Editing a minibinder against a Pseudomonas AMP-dependent synthetase and ligase

The target was an AMP-dependent synthetase and ligase from Pseudomonas.

Target sequence: MHTGDRSQLDEAGYLRITGRVKDIFKTSKGKYVAPAPIEGKIAKTHWVEQVCLMGSNLDQPLALVELSPAARQQPRELLGQSLAEHLHAVNQRLEAHERVSHFYLVSEAWTVDNGSMTPTMKIRRNVLEMRYAEVIAGLPGEQVIVWED

Starting binder sequence: SKEEIARMIAIVKAMIPALFKIQDIIEDRLVEAEKEAKKGKKKKAEKKIEKLEKELKIVQIIVRILKKILAILISQ

Here is the predicted structure of the unmutated complex.
């Protein structure tokens, strides 16, 4: 979508060619974010199964995170510390407008049976966005790792 | 034995970061192919990107399998 900045339109058009631009969103400050590269960085730990990065009209993106089966077996306090370190490390590799404000740890696994995934093993982003819309709107606070339950 | 299970956990924990490094390489190649598309070689670049995205998906599936194996080993 146009932002009034020709360089941003060019970048959005460029990113659209790559297939990585599918599902790009624009922050409240008018900066485009491509979710897939960031989701890929977040998923590079054995504690994370899947990621859905969101940020349309937010100051900063946030990530819905499905924990891996191994992570679900860990004490929450130790896991939370490890995930906070991981979030910090990921953010060091990102531009300021791309930096992730929170990992929101969902309680329900994302499966084909519960409508969160396609049979081709892709997350259904718009389903998750609808399901967590109120969470997206209301995550203030100091904790960067947030447990849904 | 407990020692054998612990050794297998360590091996899988080492394999997962190694696969992440392969993902980094594929992602870097994707960035380069995206730059080529901007330079006006769109058809060639799109074909390369499609191939690289398929390769990345395969590695991601392997990582997901290893994460499940790790959970099984930890539960022993």
């Amino acid at each position: 979508m146009h932002t009034g900045d020709r360089s941003q339109l060019d970048e959005a058009g460029y990113l659209r060619i790559t297939g990585r631009v599918k599902d790009i969103f624009k922050t409240s400050k008018g900066k485009y974010v491509a979710p897939a590269p960031i989701e890929g960085k977040i998923a590079k730990t054995h504690w994370v199964e899947q990621v859905c990065l969101m940020g349309s009209n937010l100051d900063q993106p946030l990530a819905l995170v499905e924990l891996s089966p191994a992570a679900r077996q860990q004490p929450r306090e130790l896991l939370g510390q490890s995930l906070a370190e991981h979030l910090h490390a990921v953010n060091q590799r990102l531009e300021a407008h791309e930096r992730v404000s929170h990992f929101y740890l969902v309680s329900e696994a994302w499966t084909v049976d519960n409508g969160s995934m396609t049979p081709t093993m892709k997350i259904r982003r718009n389903v998750l966005e609808m399901r967590y819309a109120e969470v997206i709107a209301g995550l203030p606070g100091e904790q960067v790792i947030v447990w849904e339950d | 034995s407990k020692e054998e299970i612990a050794r297998m956990i360590a091996i899988v924990k080492a394999m997962i970061p190694a696969l992440f490094k392969i993902q980094d390489i594929i992602e870097d190649r994707l960035v380069e192919a995206e730059k080529e598309a901007k330079k006006g070689k769109k058809k060639k670049a799109e074909k390369k990107i499609e191939k690289l995205e398929k390769e990345l998906k395969i590695v991601q599936i392997i990582v997901r399998i290893l994460k499940k194996i790790l959970a099984i080993l930890i539960s022993q």

All structures, and all gains or losses in binding, were computed rather than measured.

Round 1. Predicted affinity for the target improved after Leu56Tyr. Leu56, on binder helix 2, had made no lasting contact, whereas the longer tyrosine just reached target Gly40 and Lys44. The binder shifted, bringing its Pro17 against target His46 while giving up some packing elsewhere, so the benefit may have come partly from repositioning. The edit was kept.

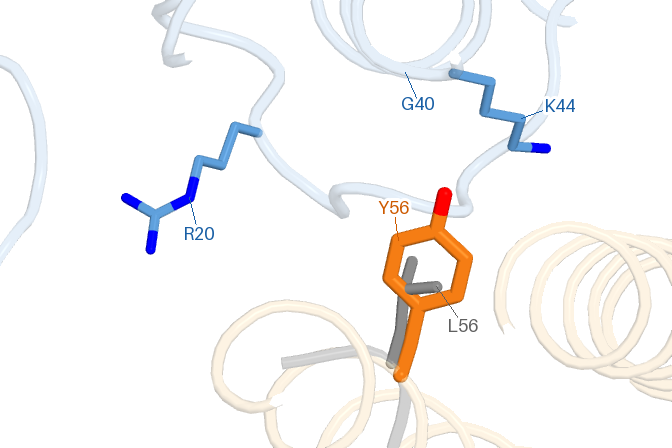
Leu56Tyr is shown with the old side chain in gray, the new one in orange, and target Arg20, Gly40 and Lys44 in blue. Each close-up shows one of several predicted models, with close polar atoms joined by dashes; the text follows the consensus of the predictions, so the two can differ.

Round 2. Leu30Ile probably improved binding, according to the prediction. Neither side chain at this helix 1 position held a contact with the target, although binder Glu53 now rested against target Thr18. Isoleucine branches closer to the backbone and may have adjusted the binder's own packing. The edit joined Tyr56 in the best design so far.

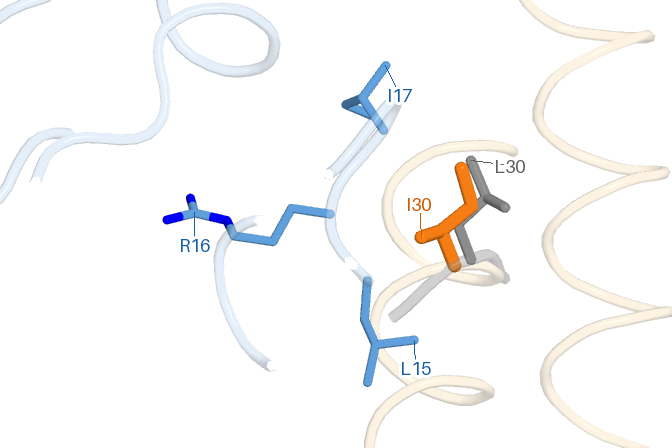
Leu30Ile is shown with target Leu15, Arg16 and Ile17.

Round 3. Ile74Tyr was expected to weaken the complex greatly. Near the end of helix 2, isoleucine had brushed target Ala70 and Gln73, but tyrosine found no stable contact, suggesting that the ring fitted poorly. Target Glu49 also switched its salt bridge from binder Arg64 to binder Lys68. Ile74 stayed.

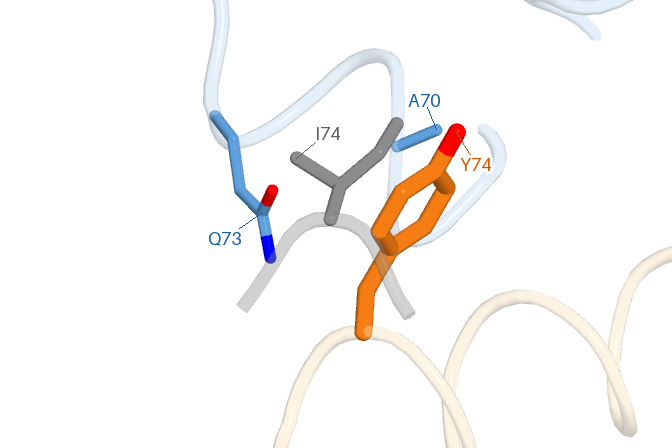
Ile74Tyr is shown with target Ala70 and Gln73.

Round 4. The Lys57Glu variant was compared with the best design so far, and its predicted binding was worse. On helix 2, the edit replaced a like-charge pairing with target Lys122 by a salt bridge, ordinarily a favorable exchange. However, the binder moved, its Arg64 lost target Glu49, and its Ala71 lost target Ala70 and Gln73. These losses may have outweighed the new attraction, and the edit was dropped.

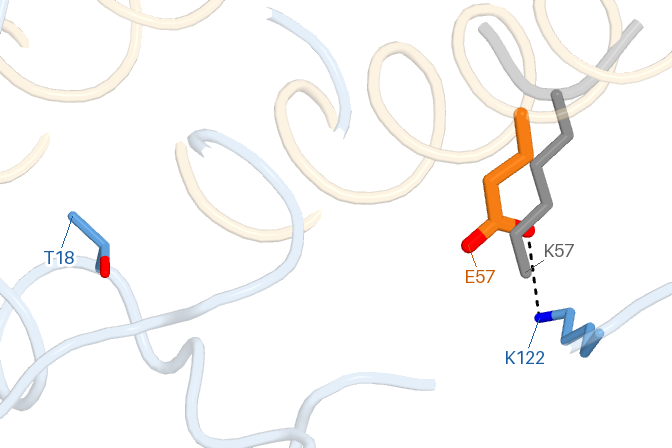
Lys57Glu is shown with target Thr18 and Lys122.

Round 5. For Asp24Asn/Leu70Val, binding was expected to fall. On helix 1, the neutral asparagine made only a hydrogen bond to target Lys44, where aspartate had formed a salt bridge. On helix 2, the shorter valine lost leucine's faint contact with target His46 and Ala70. The binder also shifted. Neither edit could be blamed alone, and both were discarded.

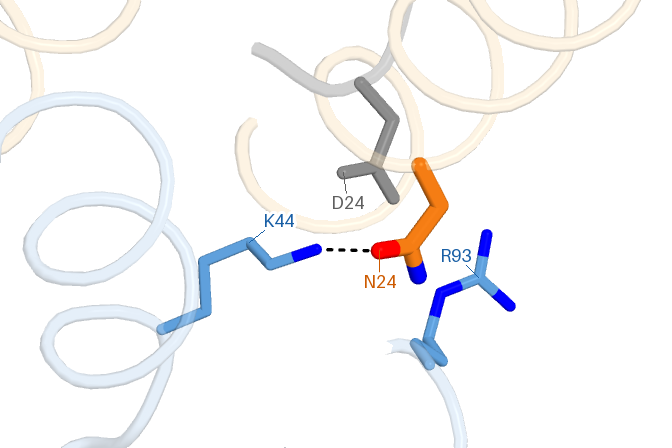
Asp24Asn is shown with target Lys44 and Arg93.

Round 6. Computed affinity was reduced after Gln23Glu. In the best design so far, Gln23 on binder helix 1 lay against target Lys44. Glutamate did the same without forming a salt bridge, perhaps because binder Asp24 and Glu27 already paired with that lysine. Binder Glu53 also parted from target Thr18. Gln23 was retained.

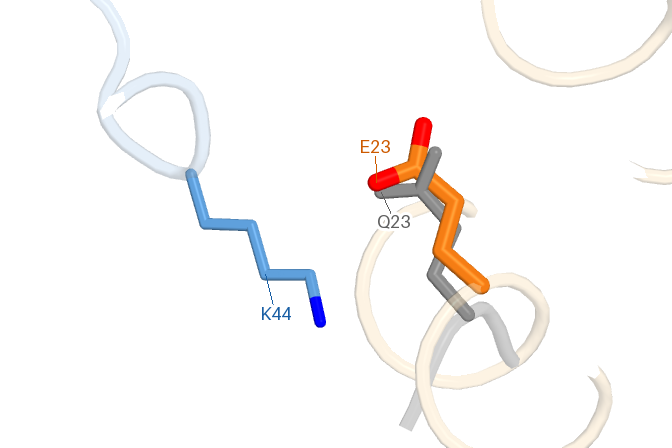
Gln23Glu is shown with target Lys44.

Round 7. Asp24Val probably impaired binding, as modelled. Valine still touched target Lys44 but could not pair with its charge. Binder Tyr56 gained a hydrogen bond to that lysine, apparently too little compensation, while binder Lys13 and Pro17 lost their hold on target His46. The edit was not kept.

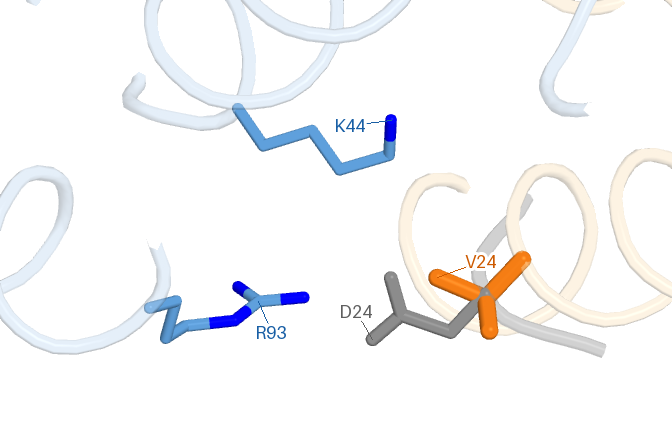
Asp24Val is shown with target Lys44 and Arg93.

Round 8. Asp24Met was expected to weaken the complex severely. Methionine likewise traded the salt bridge to target Lys44 for simple packing, and the same contacts with target His46 disappeared. Together with valine and the less conclusive asparagine, this suggested that position 24 needed its negative charge. Asp24 stayed.

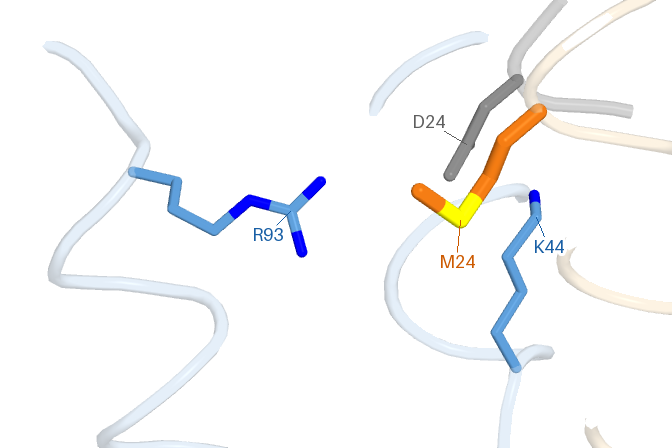
Asp24Met is shown with target Lys44 and Arg93.

Round 9. The Phe20Tyr variant was set against the best design so far, and its predicted binding was far worse. Phe20, on binder helix 1, had lain against target Lys44 and Thr45; with tyrosine, the binder could not be placed reliably. The added hydroxyl may have lacked room or a polar partner. The edit was rejected.

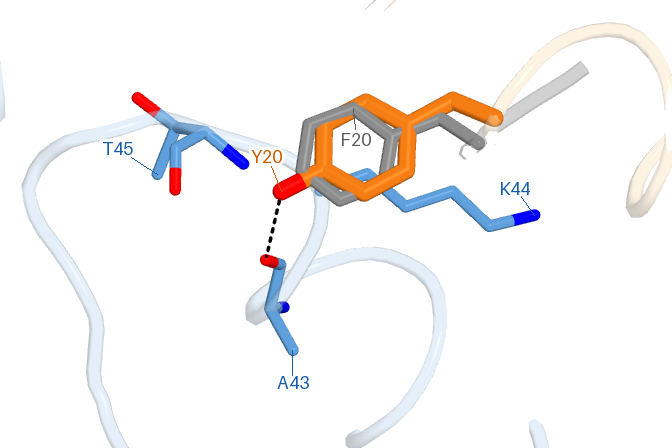
Phe20Tyr is shown with target Ala43, Lys44 and Thr45.

Round 10. For Glu34Ile/Ile74Tyr, the model expected binding to fall. On helix 1, glutamate had touched target Leu15, whereas isoleucine met target Leu9, Asp10, Gly13 and Tyr14. In the shifted pose, binder Tyr74 leaned on target Ala70. The loss was milder than with Ile74Tyr alone, hinting that Glu34Ile offset some of it, but Glu34Ile was not tested by itself. Neither edit was carried forward.

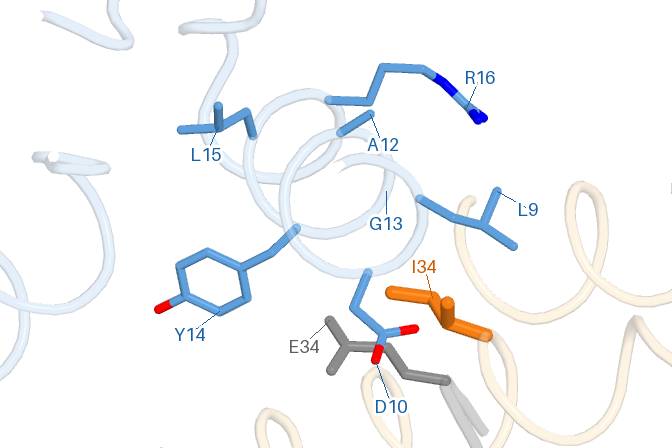
Glu34Ile is shown with target Leu9, Asp10, Ala12, Gly13, Tyr14, Leu15 and Arg16.

Round 11. Predicted affinity dropped sharply after Phe20Lys. The ring that had covered target Lys44 and Thr45 was gone, and no trustworthy pose emerged. Lysine offers less nonpolar surface and might also have repelled target Lys44. Phe20 was retained.

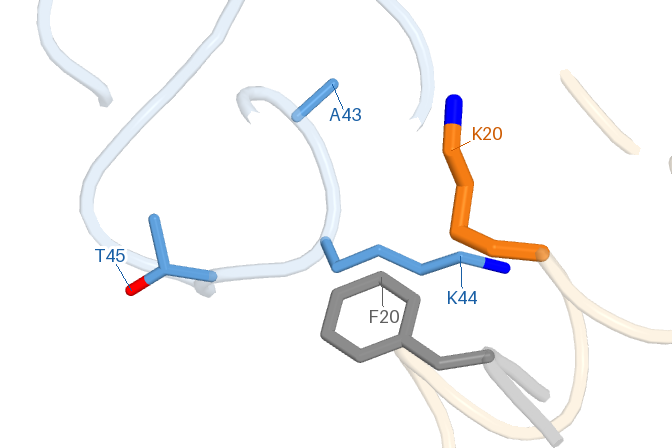
Phe20Lys is shown with target Ala43, Lys44 and Thr45.

Round 12. Gln23Met probably impaired binding, by the same computation. Methionine preserved the packing against target Lys44, but the binder moved, losing contacts that included the salt bridge from its Arg64 to target Glu49. A more hydrophobic side chain seemed to offer no advantage here, and the edit was dropped.

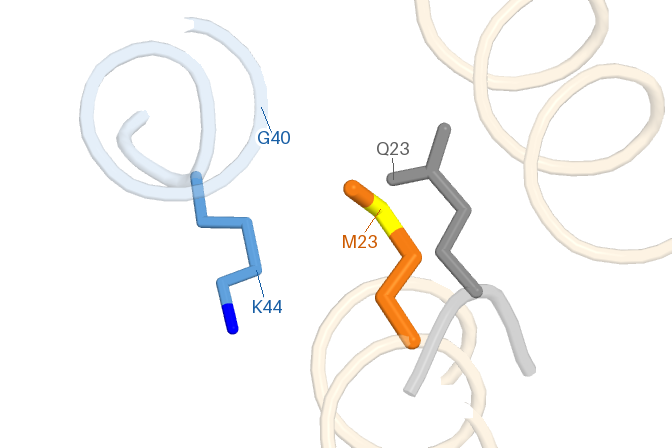
Gln23Met is shown with target Gly40 and Lys44.

Round 13. Gln23Trp was expected to weaken the complex. Tryptophan also lay against target Lys44, and the only contact lost was between binder Glu53 and target Thr18. Because every replacement still touched the lysine, the contacts did not clearly explain the preference for glutamine. Gln23 stayed.

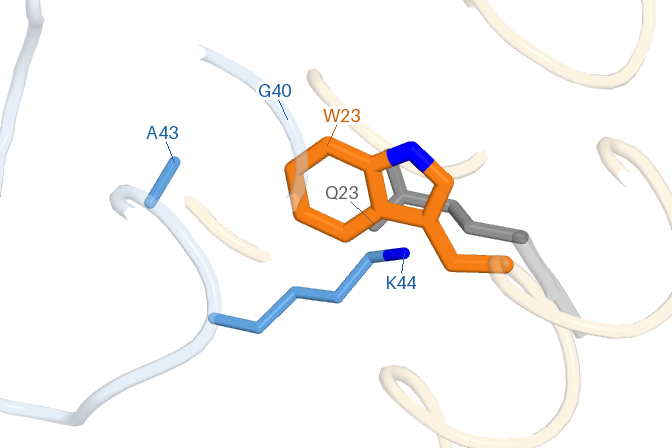
Gln23Trp is shown with target Gly40, Ala43 and Lys44.

Round 14. The Glu34Asp variant was compared with the best design so far, and its computed binding was much worse. Aspartate kept the charge but, being one methylene shorter, no longer reached target Leu15; binder Arg64 also left target Gln50. Since isoleucine had found contacts here, packing may have mattered more than charge. The edit was discarded.

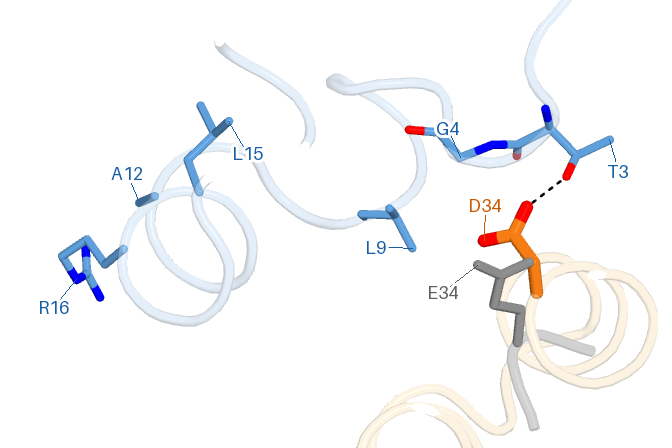
Glu34Asp is shown with target Thr3, Gly4, Leu9, Ala12, Leu15 and Arg16.

Round 15. For Phe20Glu, binding was expected to fall steeply. Although glutamate could in principle attract target Lys44, the binder's position again became uncertain. Tyrosine, lysine and glutamate all added polarity, suggesting that the patch at target Lys44 and Thr45 favored a wholly nonpolar ring. Phe20 remained.

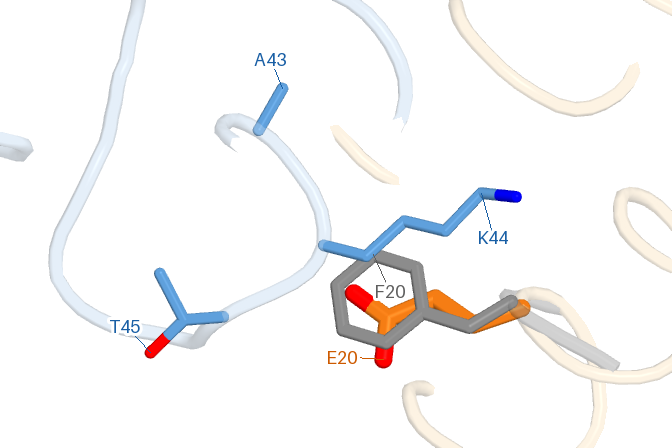
Phe20Glu, laid onto the earlier design's pose, is shown with target Ala43, Lys44 and Thr45.

Round 16. Modelled affinity was greatly reduced after Ile74Val. Valine still grazed target Gln73 but no longer reached target Ala70, and distant contacts with target His46 and Thr18 were lost. With both larger and smaller replacements faring badly, shape appeared important, though such light contacts hardly explained so large a loss. Ile74 was retained.

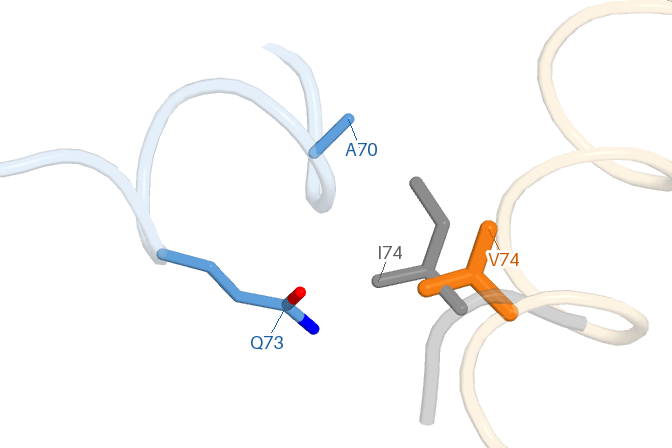
Ile74Val is shown with target Ala70 and Gln73.

Round 17. Glu27Ile probably impaired binding severely, according to the prediction. This helix 1 position gave up its salt bridge to target Lys44 and settled against target Tyr14 as the binder shifted. A new salt bridge from binder Glu34 to target Arg16 apparently could not make up for that, or for lost contacts with target His46 and Thr18. The edit was rejected.

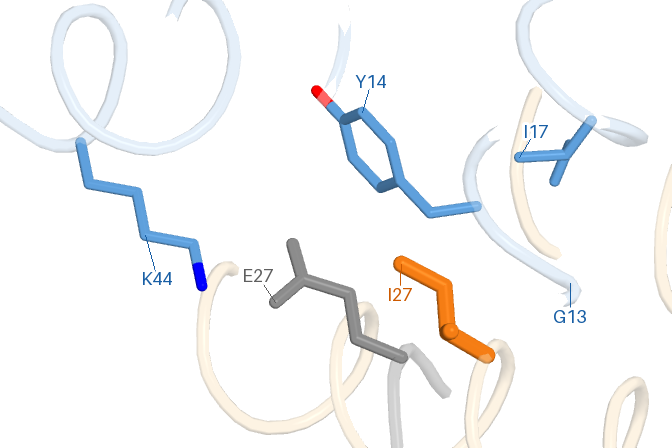
Glu27Ile is shown with target Gly13, Tyr14, Ile17 and Lys44.

Round 18. Ala71Gly/Ser75Ala was expected to strengthen the complex. At the end of binder helix 2, Gly71 gave up packing against target Pro69 and Ala70 but kept the backbone hydrogen bond to target Gln73. Binder Ala75 gained a backbone hydrogen bond to that glutamine, which serine had only brushed, and binder Ile74 now packed against it too. Smaller side chains may have let the helix approach more closely, though neither edit could be credited alone. Both were kept.

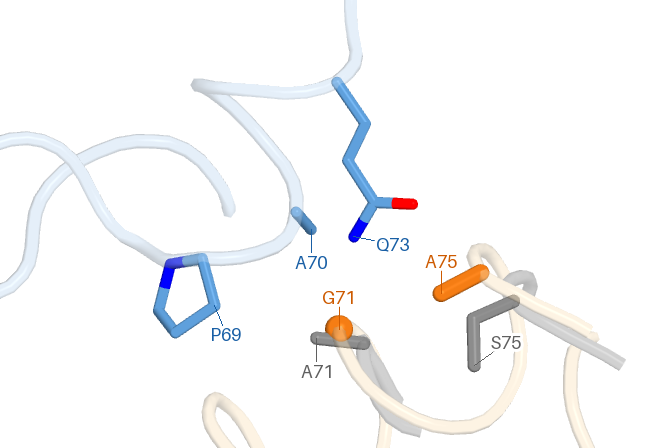
Ala71Gly/Ser75Ala is shown with target Pro69, Ala70 and Gln73.

The best design overall carried Leu30Ile/Leu56Tyr/Ala71Gly/Ser75Ala and was predicted to bind far better than the starting design, with a confidently modelled interface.

Final binder sequence: SKEEIARMIAIVKAMIPALFKIQDIIEDRIVEAEKEAKKGKKKKAEKKIEKLEKEYKIVQIIVRILKKILGILIAQ

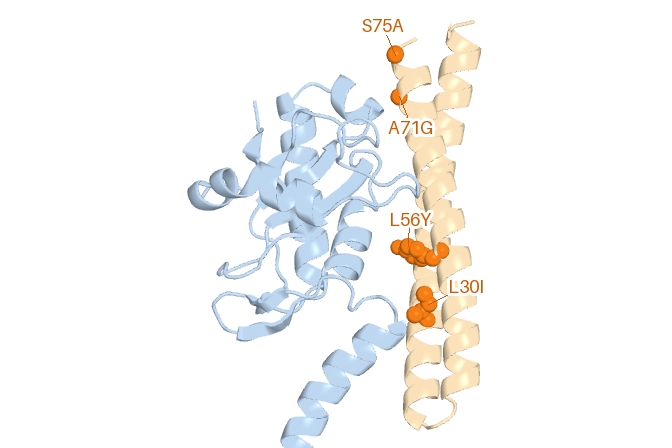
The whole final complex is shown with the target in pale blue, the binder in pale orange, and the side chains that differ from the start as orange spheres.

The predictions favored a binder organized around target Lys44. On binder helix 1, this meant phenylalanine at position 20 to cover target Lys44 and Thr45, acidic side chains at 24 and 27 to pair with the lysine, and glutamine at 23. Binder Lys13, Ile16 and Pro17 held the neighboring target His46, and isoleucine was preferred to leucine at binder position 30, apparently indirectly.

On helix 2, the favored binder had tyrosine at 56, Lys67 hydrogen-bonded to the backbone of target Ala43, Thr45 and Val48, and a basic residue paired with target Glu49, a role that passed from binder Arg64 to Lys68. Small residues at binder positions 71 and 75, with isoleucine at 74, suited the surface around target Gln73.

The predictions argued against adding polarity at binder position 20, removing the charge at 24 or 27, shortening Glu34 to aspartate, or changing the size of Ile74. They also disfavored glutamate at 57, where an attractive new salt bridge came with a shifted pose and the loss of contacts elsewhere.